Redesigning a helical minibinder against a DUF4168 protein, one round at a time

The target is a DUF4168 domain-containing protein from the Bacteroidota/Chlorobiota group.

Target sequence: MLFKTIIYTVIFCGFQVLQAQNTTKEKEKYTKEELQSFIKIYKYTLDNPFEPLVSMQKNASKISITEARLTEIMQAQSMGYDPKLTEKENGEMSRLKKFIEEDKMVYDKKLEQYIISQKLPLEKYQEIKKLYHKDSKFQEKVNKLSL

Starting binder, the first template: EEEEEEEEEEQKSILLAAAIQWFLINFWLDKAKKKGGDEDEIEDLLDDIEPWLKHLLRKAKKSKGGNGGKNKPLIKVVEASIEFVEEMKKERKQ

Predicted complex (target, then binder):
């Protein structure tokens, strides 16, 4: 709460000063409504991200590798050790990765439905998202609209 | 029994941190390799991973284990992962 409040306050004050000084009009690429929809959607993704660890735990029951062995494999691979996977275990690990990717696809469809409900085309959301991450000045402008 | 429970919780934190690293290695780097390191696809991966890491950090800090120090190893790994992602994004902006 306090961290978010401080961030909003600093950004909001800076935006007001910049607007008072700006006398040059540039062609706006995105409307204010589009940017407000974007930041609402973006905040939704911060509060409701895809959770790959939850997906992995859920799907572990669908493969023929015990939880203890799965943990051992992950530990070995993260440390650079050979987990000595059998051919069957390689196949089951590939199945697990595929199940997680399927869960990601389900999440992406739900997110797309949410974006559509906010009256922002998916392509335009993705364009704004890329600019938001690449351009800190644009990011500040968009964050000031989050009220 | 208390010593056993404390040892189990420490081991779970280490295993969870290893799982996070495993996921990053096997999903993030593997996708970058398969796609030939396409700048836009790597950037999309970084943008997808960062919100998840920040969400996980918030959950780890809110849990009772975080207050008691039981989630310290997980919090350290997640914070380091966020810094890594942010540095990767800064380098690509230049």
């Amino acid at each position: 709460m306090l961290f978010k409040t401080i961030i909003y306050t600093v950004i909001f004050c800076g935006f007001q000063v910049l607007q008072a000084q700006n006398t040059t009009k540039e062609k706006e690429k995105y409307t204010k409504e589009e940017l407000q929809s974007f930041i609402k959607i973006y905040k939704y993704t911060l509060d409701n991200p895809f959770e790959p660890l939850v997906s992995m735990q859920k799907n572990a029951s669908k493969i023929s590798i015990t939880e203890a062995r799965l943990t051992e494999i992950m530990q070995a691979q993260s440390m650079g050790y050979d987990p000595k996977l059998t051919e069957k275990e390689n196949g089951e690990m590939s199945r697990l990765k595929k199940f997680i990717e399927e869960d990601k696809m389900v999440y992406d469809k739900k997110l797309e439905q949410y974006i559509i409900s906010q009256k922002l085309p998916l392509e335009k959301y993705q364009e704004i998202k890329k600019l938001y991450h690449k351009d800190s000045k644009f990011q500040e402008k968009v964050n000031k609209l989050s009220l | 029994e208390e010593e056993e429970e404390e040892e189990e919780e420490e081991q779970k934190s280490i295993l969870l941190a290893a799982a996070i690293q495993w996921f990053l290695i096997n999903f993030w780097l593997d996708k970058a390799k398969k796609k030939g390191g396409d700048e836009d696809e790597i950037e999309d991966l970084l943008d997808d991973i960062e919100p998840w890491l920040k969400h996980l950090l918030r959950k780890a800090k809110k849990s009772k284990g975080g207050n008691g120090g039981k989630n310290k190893p997980l919090i350290k790994v997640v914070e380091a992962s966020i810094e890594f992602v942010e540095e990767m994004k800064k380098e690509r902006k230049q």

The structures and binding effects described here are all computed, not measured, and only experiments could confirm them.

What happens if Trp22, on the binder's first helix, becomes a smaller aromatic? The first round tests Trp22→Tyr. In the template, Trp22 lies against the target's Met74, Gln77, Met93 and Lys97, and hydrogen-bonds to Gln77. Tyrosine keeps a ring and a polar group but offers less surface.

Prediction: the substitution comes out behind, and the template stays as it is. The model gives no dependable placement for Tyr22, so its new contacts can't be read. The loss of aromatic surface over the two methionines is a plausible reason.

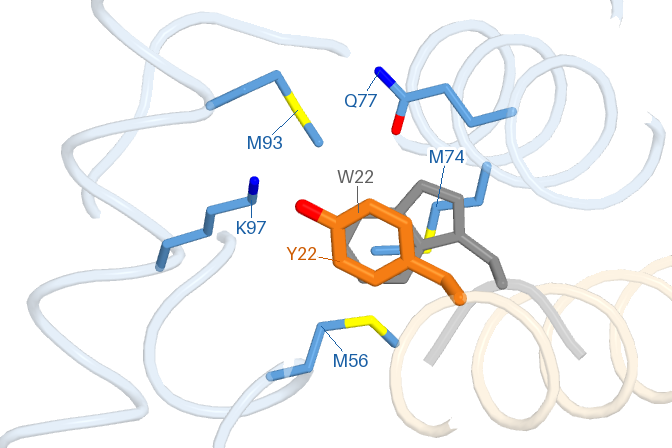
Trp22→Tyr on the binder, with the target's Met56, Met74, Gln77, Met93 and Lys97. Dashes in these pictures mark polar contacts in a single prediction; some don't hold up in repeat predictions, and the text doesn't count them.

Can a longer amide do more at the edge of the same helix? Asn26 only grazes the target's Gln77 and Lys97. Asn26→Gln keeps the chemistry and adds length.

Prediction: the modelled interaction gets weaker, and Asn26 stays. The position of Gln26 is too uncertain to interpret, and the contacts don't explain the loss.

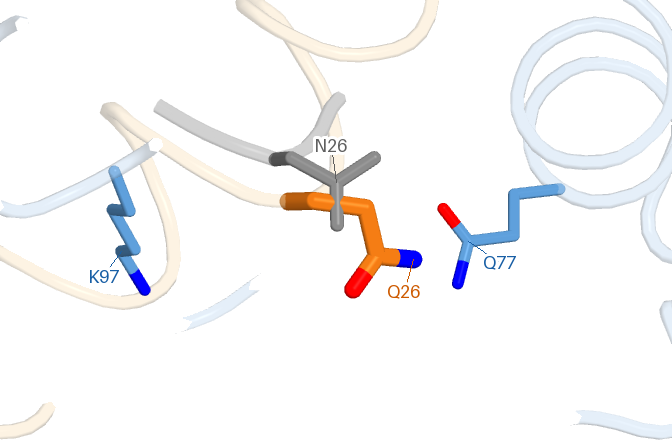
Asn26→Gln on the binder, with the target's Gln77 and Lys97.

Does an acidic residue on the second helix gain from extra reach? Asp47 sits against the target's His133. Asp47→Glu keeps the negative charge and lengthens the side chain.

Prediction: glutamate falls behind the template, which is kept. Charge is unchanged, so charge alone can't account for the drop. With no reliable placement for Glu47, the cause stays open.

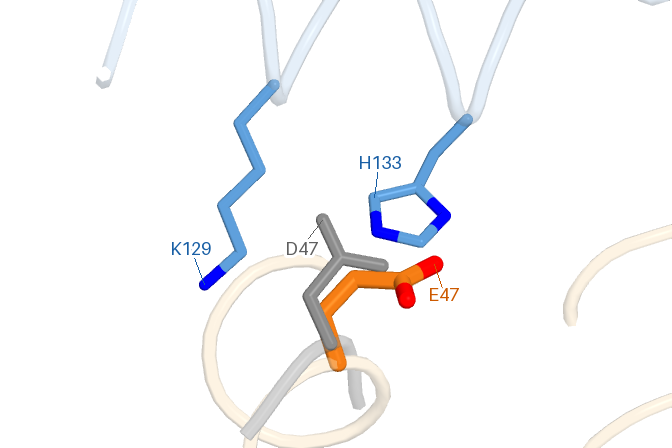
Asp47→Glu on the binder, laid onto the earlier design's pose, with the target's Lys129 and His133.

What if the neighbouring acid is swapped for a base? Asp48 forms a salt bridge with the target's Lys129. Asp48→Arg reverses the charge at that spot.

Prediction: the modelled interaction gets much weaker, and Asp48 remains. Arg48 has no trustworthy pose, but the likely reason is simple: a positive side chain replaces the partner of a lysine and would be repelled by it.

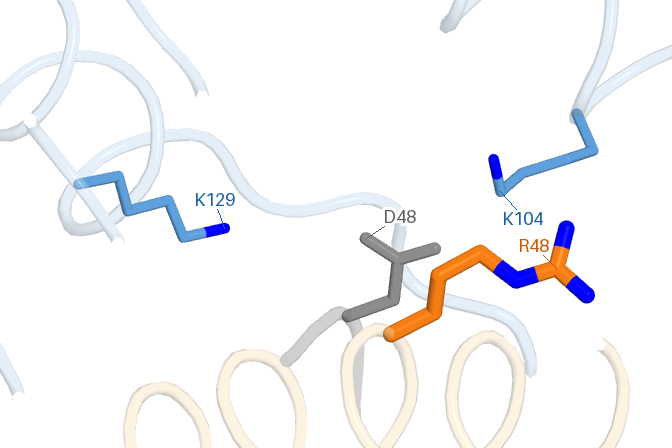
Asp48→Arg on the binder, with the target's Lys104 and Lys129.

Would a compact, branched residue suit position 26 on the first helix? Asn26 still makes only glancing contact with the target's Gln77 and Lys97. Asn26→Thr trades the amide for a hydroxyl and a methyl group.

Prediction: little separates the two designs, so the template is unchanged. Thr26 settles against Gln77, a somewhat firmer contact than before, yet it brings no clear benefit. This position may simply contribute little.

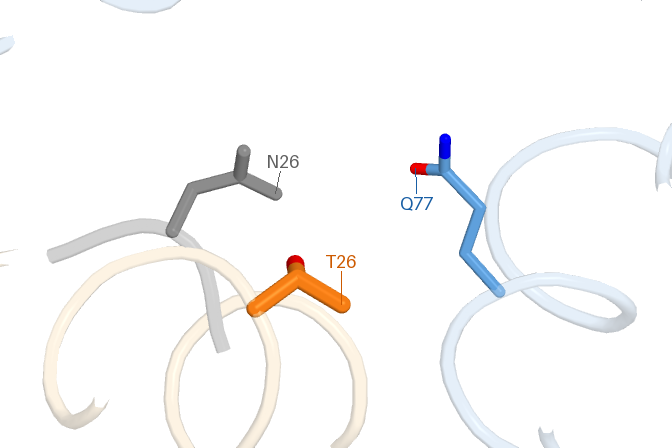
Asn26→Thr on the binder, with the old binder laid onto the new pose, and the target's Gln77.

Does the third helix need its positive charge near the end of the target's chain? Lys93 hydrogen-bonds to the backbone of the target's His133 and lies along Lys134. Lys93→Glu reverses its charge.

Prediction: the result is about level, and the template stays. Glu93 still rests on Lys134, now with an opposite charge, while the hydrogen bond to His133 goes. Elsewhere, Asp40 gains a salt bridge with the target's Lys130 and Asp48 moves onto Lys104, but Asp48 loses its salt bridge with Lys129 and Asp47 its contact with His133. These gains and losses may roughly cancel.

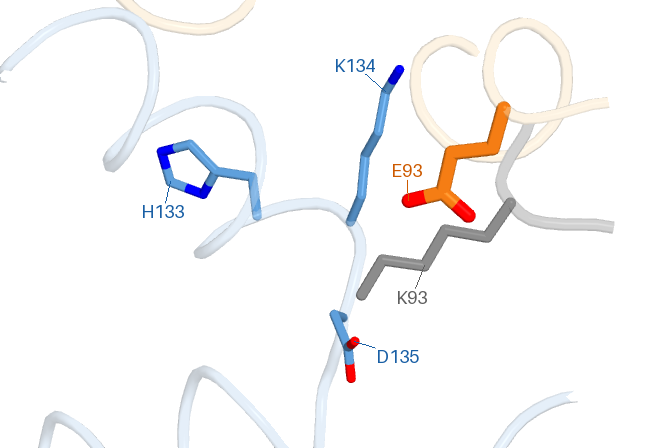
Lys93→Glu on the binder, with the target's His133, Lys134 and Asp135.

Is any oily side chain good enough at position 27? Phe27, on the first helix, nestles against the target's Lys97, Ile100 and Glu101. Phe27→Leu keeps the hydrophobic character but removes the ring.

Prediction: leucine comes out behind, and Phe27 is retained. No dependable pose emerges for Leu27. Its smaller, non-aromatic surface probably covers this patch less well.

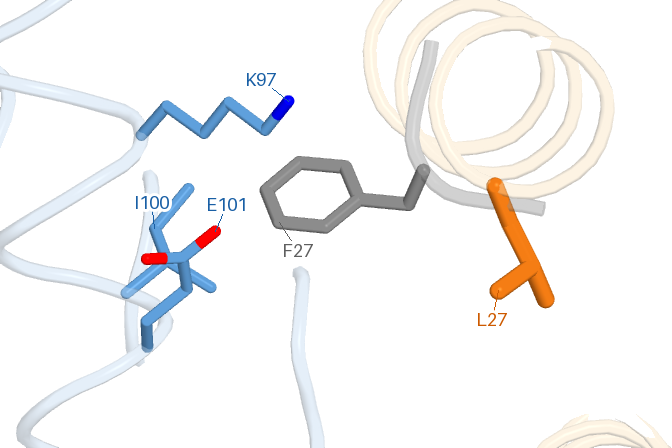
Phe27→Leu on the starting binder, with the target's Lys97, Ile100 and Glu101.

Could a charge pair with the lysine there instead? Phe27→Asp replaces the same ring with a small acid, which might attract the target's Lys97 but would also face Ile100 and Glu101.

Prediction: this one also trails the template, which carries on unchanged. The placement of Asp27 is unclear. A reasonable inference is that one possible attraction doesn't repay the lost hydrophobic surface, especially with an acid nearby.

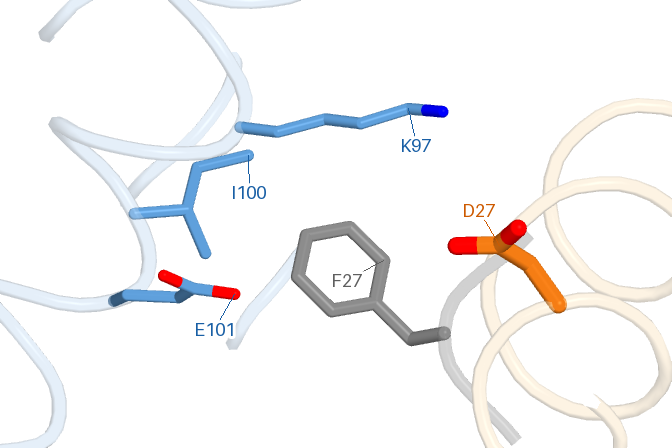
Phe27→Asp on the binder, laid onto the earlier design's pose, with the target's Lys97, Ile100 and Glu101.

What do a larger aromatic on the first helix and a branched aliphatic on the second do together? Phe23 touches the target's Pro52 and Ile100, and Pro51 touches Leu46. The round makes Phe23→Trp/Pro51→Ile.

Prediction: the pair comes out ahead and becomes the new template. The binder shifts on the target. Trp23 takes up a place against Met74, Gln77, Met93 and Lys97, with a hydrogen bond to Gln77, much the role Trp22 had. Trp22 gives up its hydrogen bond and its contact with Met74. Ile51 reaches Tyr42 as well as Leu46. More hydrophobic surface on both helices may help, but the two substitutions were never separated, so neither can claim the gain.

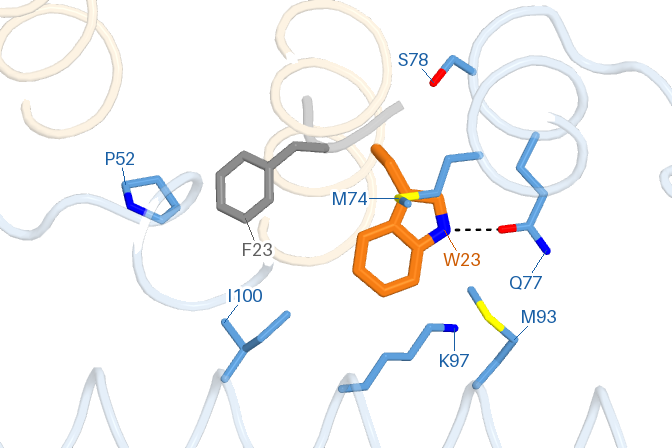
Phe23→Trp on the binder, with the target's Pro52, Met74, Gln77, Ser78, Met93, Lys97 and Ile100.

Now that Trp23 and Ile51 are in place, can position 47 offer something other than an acid? Asp47 lies against the target's His133. Asp47→Tyr gives up the charge for a large ring with a hydroxyl.

Prediction: the modelled interaction gets stronger, and Tyr47 joins the template. The new side chain stays against His133 and adds a hydrogen bond to that residue's backbone. The pose shifts again, and Ala17 and Trp22 each lose a contact with the target. Aromatic surface plus a polar group is a likely reason for the improvement.

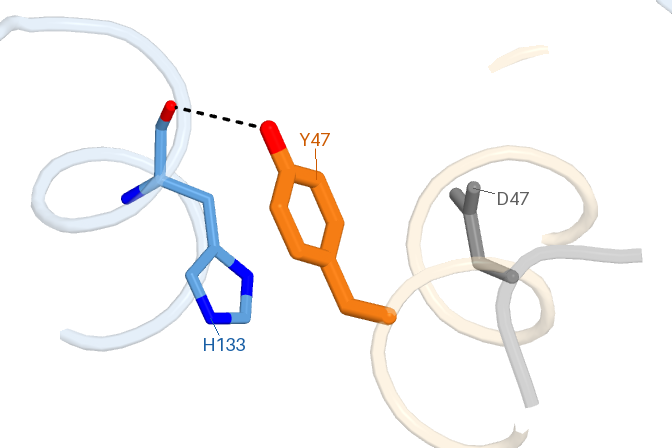
Asp47→Tyr on the binder, with the target's His133.

Does reshaping an oily residue away from the interface matter? Met88, on the third helix, has no lasting contact with the target. Met88→Leu swaps a flexible side chain for a branched one.

Prediction: the design holds level, so Met88 stays. Leu88 doesn't establish a target contact either. The pose moves, and Asp40 and Glu43 gain salt bridges with the target's Lys130 and Lys134, but these bring no overall advantage. The contacts don't say why.

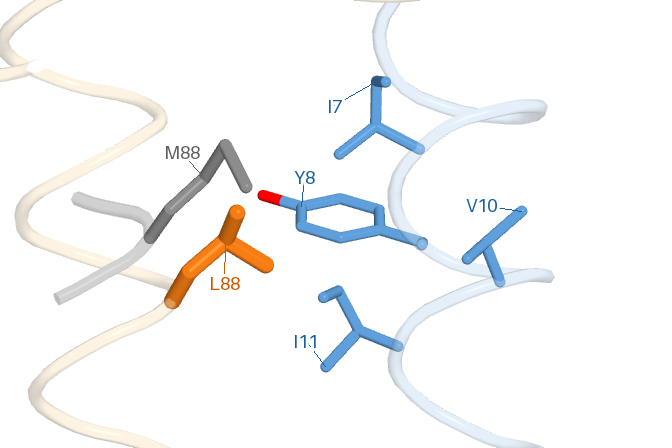
Met88→Leu on the binder, with the target's Ile7, Tyr8, Val10 and Ile11.

Would a full positive charge improve on histidine beside a target acid? His55, on the second helix, rests against the target's Pro49 and Glu51 and hydrogen-bonds to Glu51. His55→Arg adds length and a firm charge.

Prediction: arginine falls far behind, and His55 is kept. Arg55 still touches Pro49 but no longer Glu51, and the shifted pose also costs Arg58 its hydrogen bond to the backbone of Leu46. Opposite charges should have favored Arg55 near Glu51, so the bulkier side chain may fit poorly here.

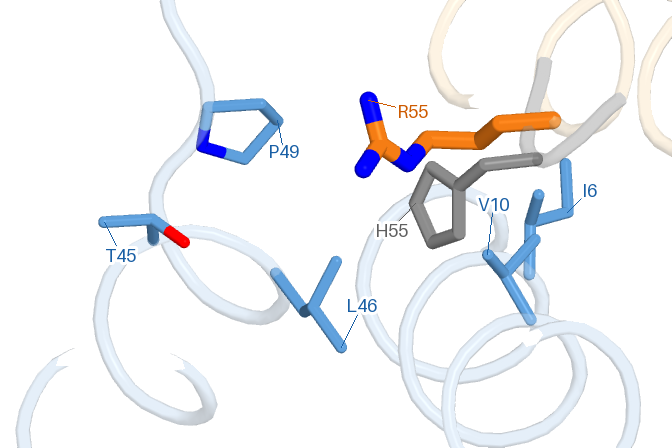
His55→Arg on the binder, with the old binder laid onto the new pose, and the target's Ile6, Val10, Thr45, Leu46 and Pro49.

How does the first helix cope with more polarity at two positions? Ala19 sits against the target's Gln75, while Trp23 covers Met74, Gln77, Met93 and Lys97 and hydrogen-bonds to Gln77. The round makes Ala19→Lys/Trp23→Ser.

Prediction: the modelled interaction gets much weaker, and neither substitution is kept. Both new side chains lack a clear placement. Losing the large aromatic surface of Trp23 is a likely contributor, but the round can't divide the blame between the two.

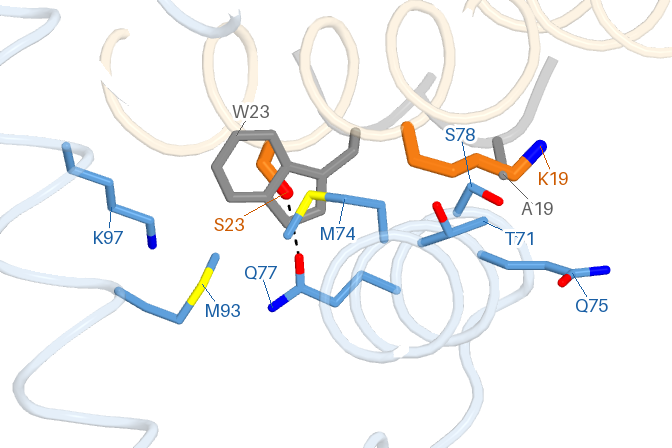
Ala19→Lys/Trp23→Ser on the binder, with the target's Thr71, Met74, Gln75, Gln77, Ser78, Met93 and Lys97.

Can a charge reversal matter where the binder doesn't touch the target? Lys35, toward the end of the first helix, has no lasting target contact. Lys35→Glu turns its positive charge negative.

Prediction: the design pulls far ahead, and Glu35 enters the template. Glu35 makes no direct contact either. Instead, Trp28 now meets the target's Ile100 and Asp44 meets Lys130. The target side of this interface holds many lysines, so a more negative binder may be drawn to it more strongly, though the contacts don't prove that.

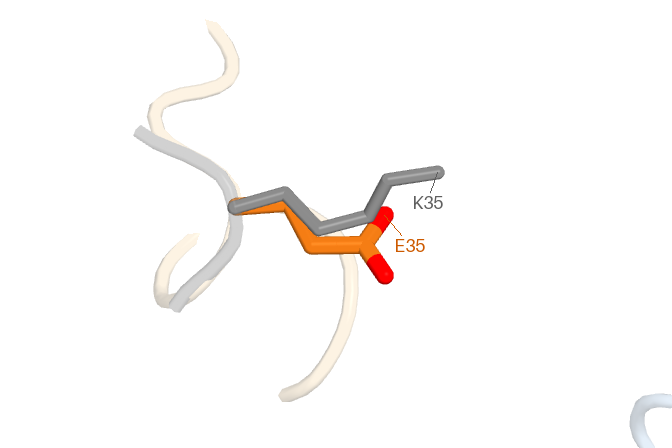
Lys35→Glu on the binder, with no target residue close enough to be drawn.

With the binder now more negative, does position 26 welcome a lysine? Asn26 just grazes the target's Ser78. Asn26→Lys brings length and positive charge.

Prediction: there is no real difference, and Asn26 remains. Lys26 lightly touches Gln77 instead, and Ile20 picks up a contact with Met74. A weak contact has been exchanged for another, which fits the flat result.

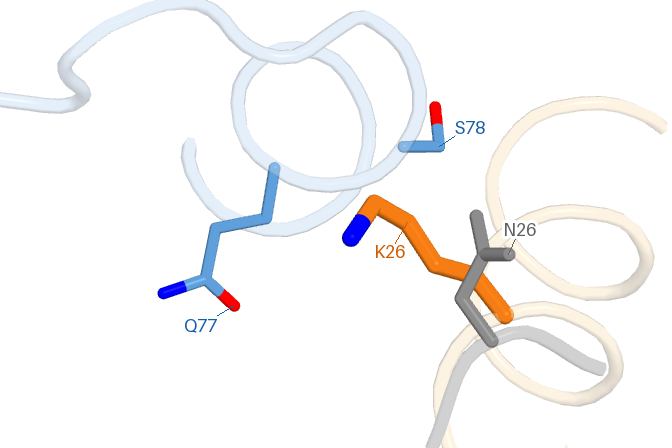
Asn26→Lys on the binder, with the target's Gln77 and Ser78.

Does the changed template tolerate leucine at position 27? Phe27 again lies against the target's Lys97, Ile100 and Glu101, and Phe27→Leu is tried a second time.

Prediction: leucine is far behind, and the template keeps Phe27. This time the model shows Leu27 with no lasting hold on the target. The pose shifts, Leu15, Ile20 and Gln21 find new contacts, and Leu16, Ala19 and Trp23 each lose one. Lost aromatic surface again looks like the likely reason.

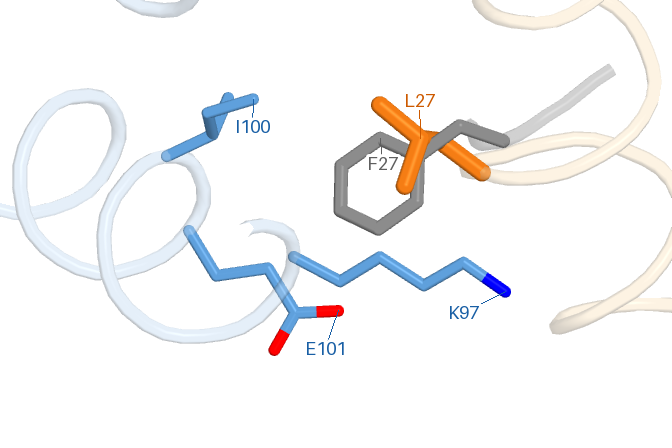
Phe27→Leu on the later template, with the target's Lys97, Ile100 and Glu101.

Is the charge on Asp48 needed, or would a polar side chain do? Asp48 forms its salt bridge with the target's Lys129. Asp48→Gln removes the charge but keeps some hydrogen-bonding ability.

Prediction: the substitution comes out behind, and Asp48 stays. Gln48 merely skims Lys104. Asp40 gains a salt bridge with Lys130, but Asp44 leaves that lysine and Trp28 leaves Ile100. The lost charge pairing with Lys129 is the simplest explanation.

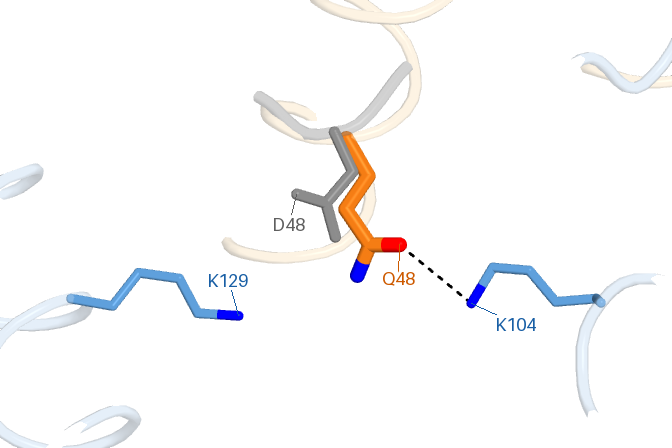
Asp48→Gln on the binder, with the target's Lys104 and Lys129.

What does Lys31 contribute on the first helix? It lies against the target's Glu101, its opposite in charge. Lys31→Ala cuts the side chain back to a methyl group.

Prediction: the modelled interaction gets much weaker, and Lys31 is kept. Ala31 hardly meets Glu101. Ile20 gains contacts with Leu53 and Met74, and Trp28 with Pro52, but Trp28 loses Ile100, Asp44 loses Lys130 and Trp52 loses Phe50. Losing the attraction between Lys31 and Glu101 probably matters.

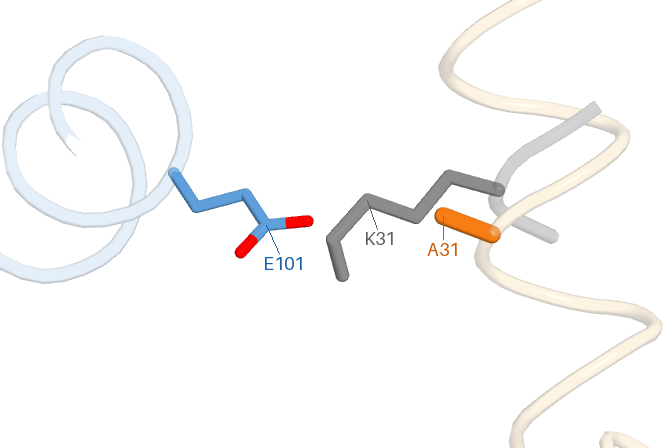
Lys31→Ala on the binder, with the target's Glu101.

The overall best is therefore the template carrying Phe23→Trp/Pro51→Ile, Asp47→Tyr and Lys35→Glu, and it is predicted to bind far better than the starting design.

Best design: EEEEEEEEEEQKSILLAAAIQWWLINFWLDKAKKEGGDEDEIEDLLYDIEIWLKHLLRKAKKSKGGNGGKNKPLIKVVEASIEFVEEMKKERKQ

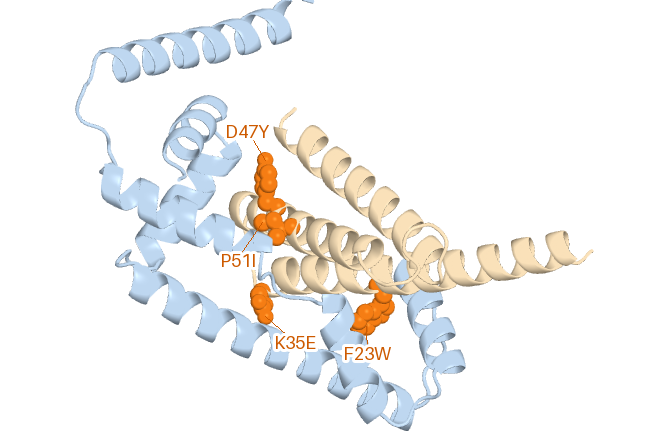
The whole final complex, with the target in pale blue, the binder in pale orange and the side chains that differ from the start as orange spheres.

What does this target want from a binder? The predictions favor a first helix with broad aromatic surface. Phe27 is the best-supported case: leucine loses on two templates and aspartate on one, so this spot by Lys97, Ile100 and Glu101 calls for a ring. Trp23 covers Met74, Met93 and Lys97 and hydrogen-bonds to Gln77 in the final model, but it was only ever changed alongside another residue, so its own worth is likely rather than shown. Trp22 beat tyrosine in the starting design, before Trp23 took over much of its role.

Charge should be matched to the target residue it meets. Asp48 should stay acidic opposite Lys129, since both arginine and glutamine do worse. Lys31 should stay opposite Glu101. Glu35 suggests that added negative charge can help this lysine-rich site even without direct contact, though Lys93→Glu brought no gain, so acids aren't a universal remedy.

Position 47 favors tyrosine, which reaches the backbone of His133, over either acid. Position 55 favors histidine over arginine beside Pro49 and Glu51. Ile51 suits the patch formed by Tyr42 and Leu46, with the caveat that it arrived together with Trp23. Position 26 is forgiving of threonine and lysine but not glutamine, and offers little to gain.

The things to avoid are shrinking the aromatics on the first helix, putting a positive charge opposite Lys129, and trimming away Lys31.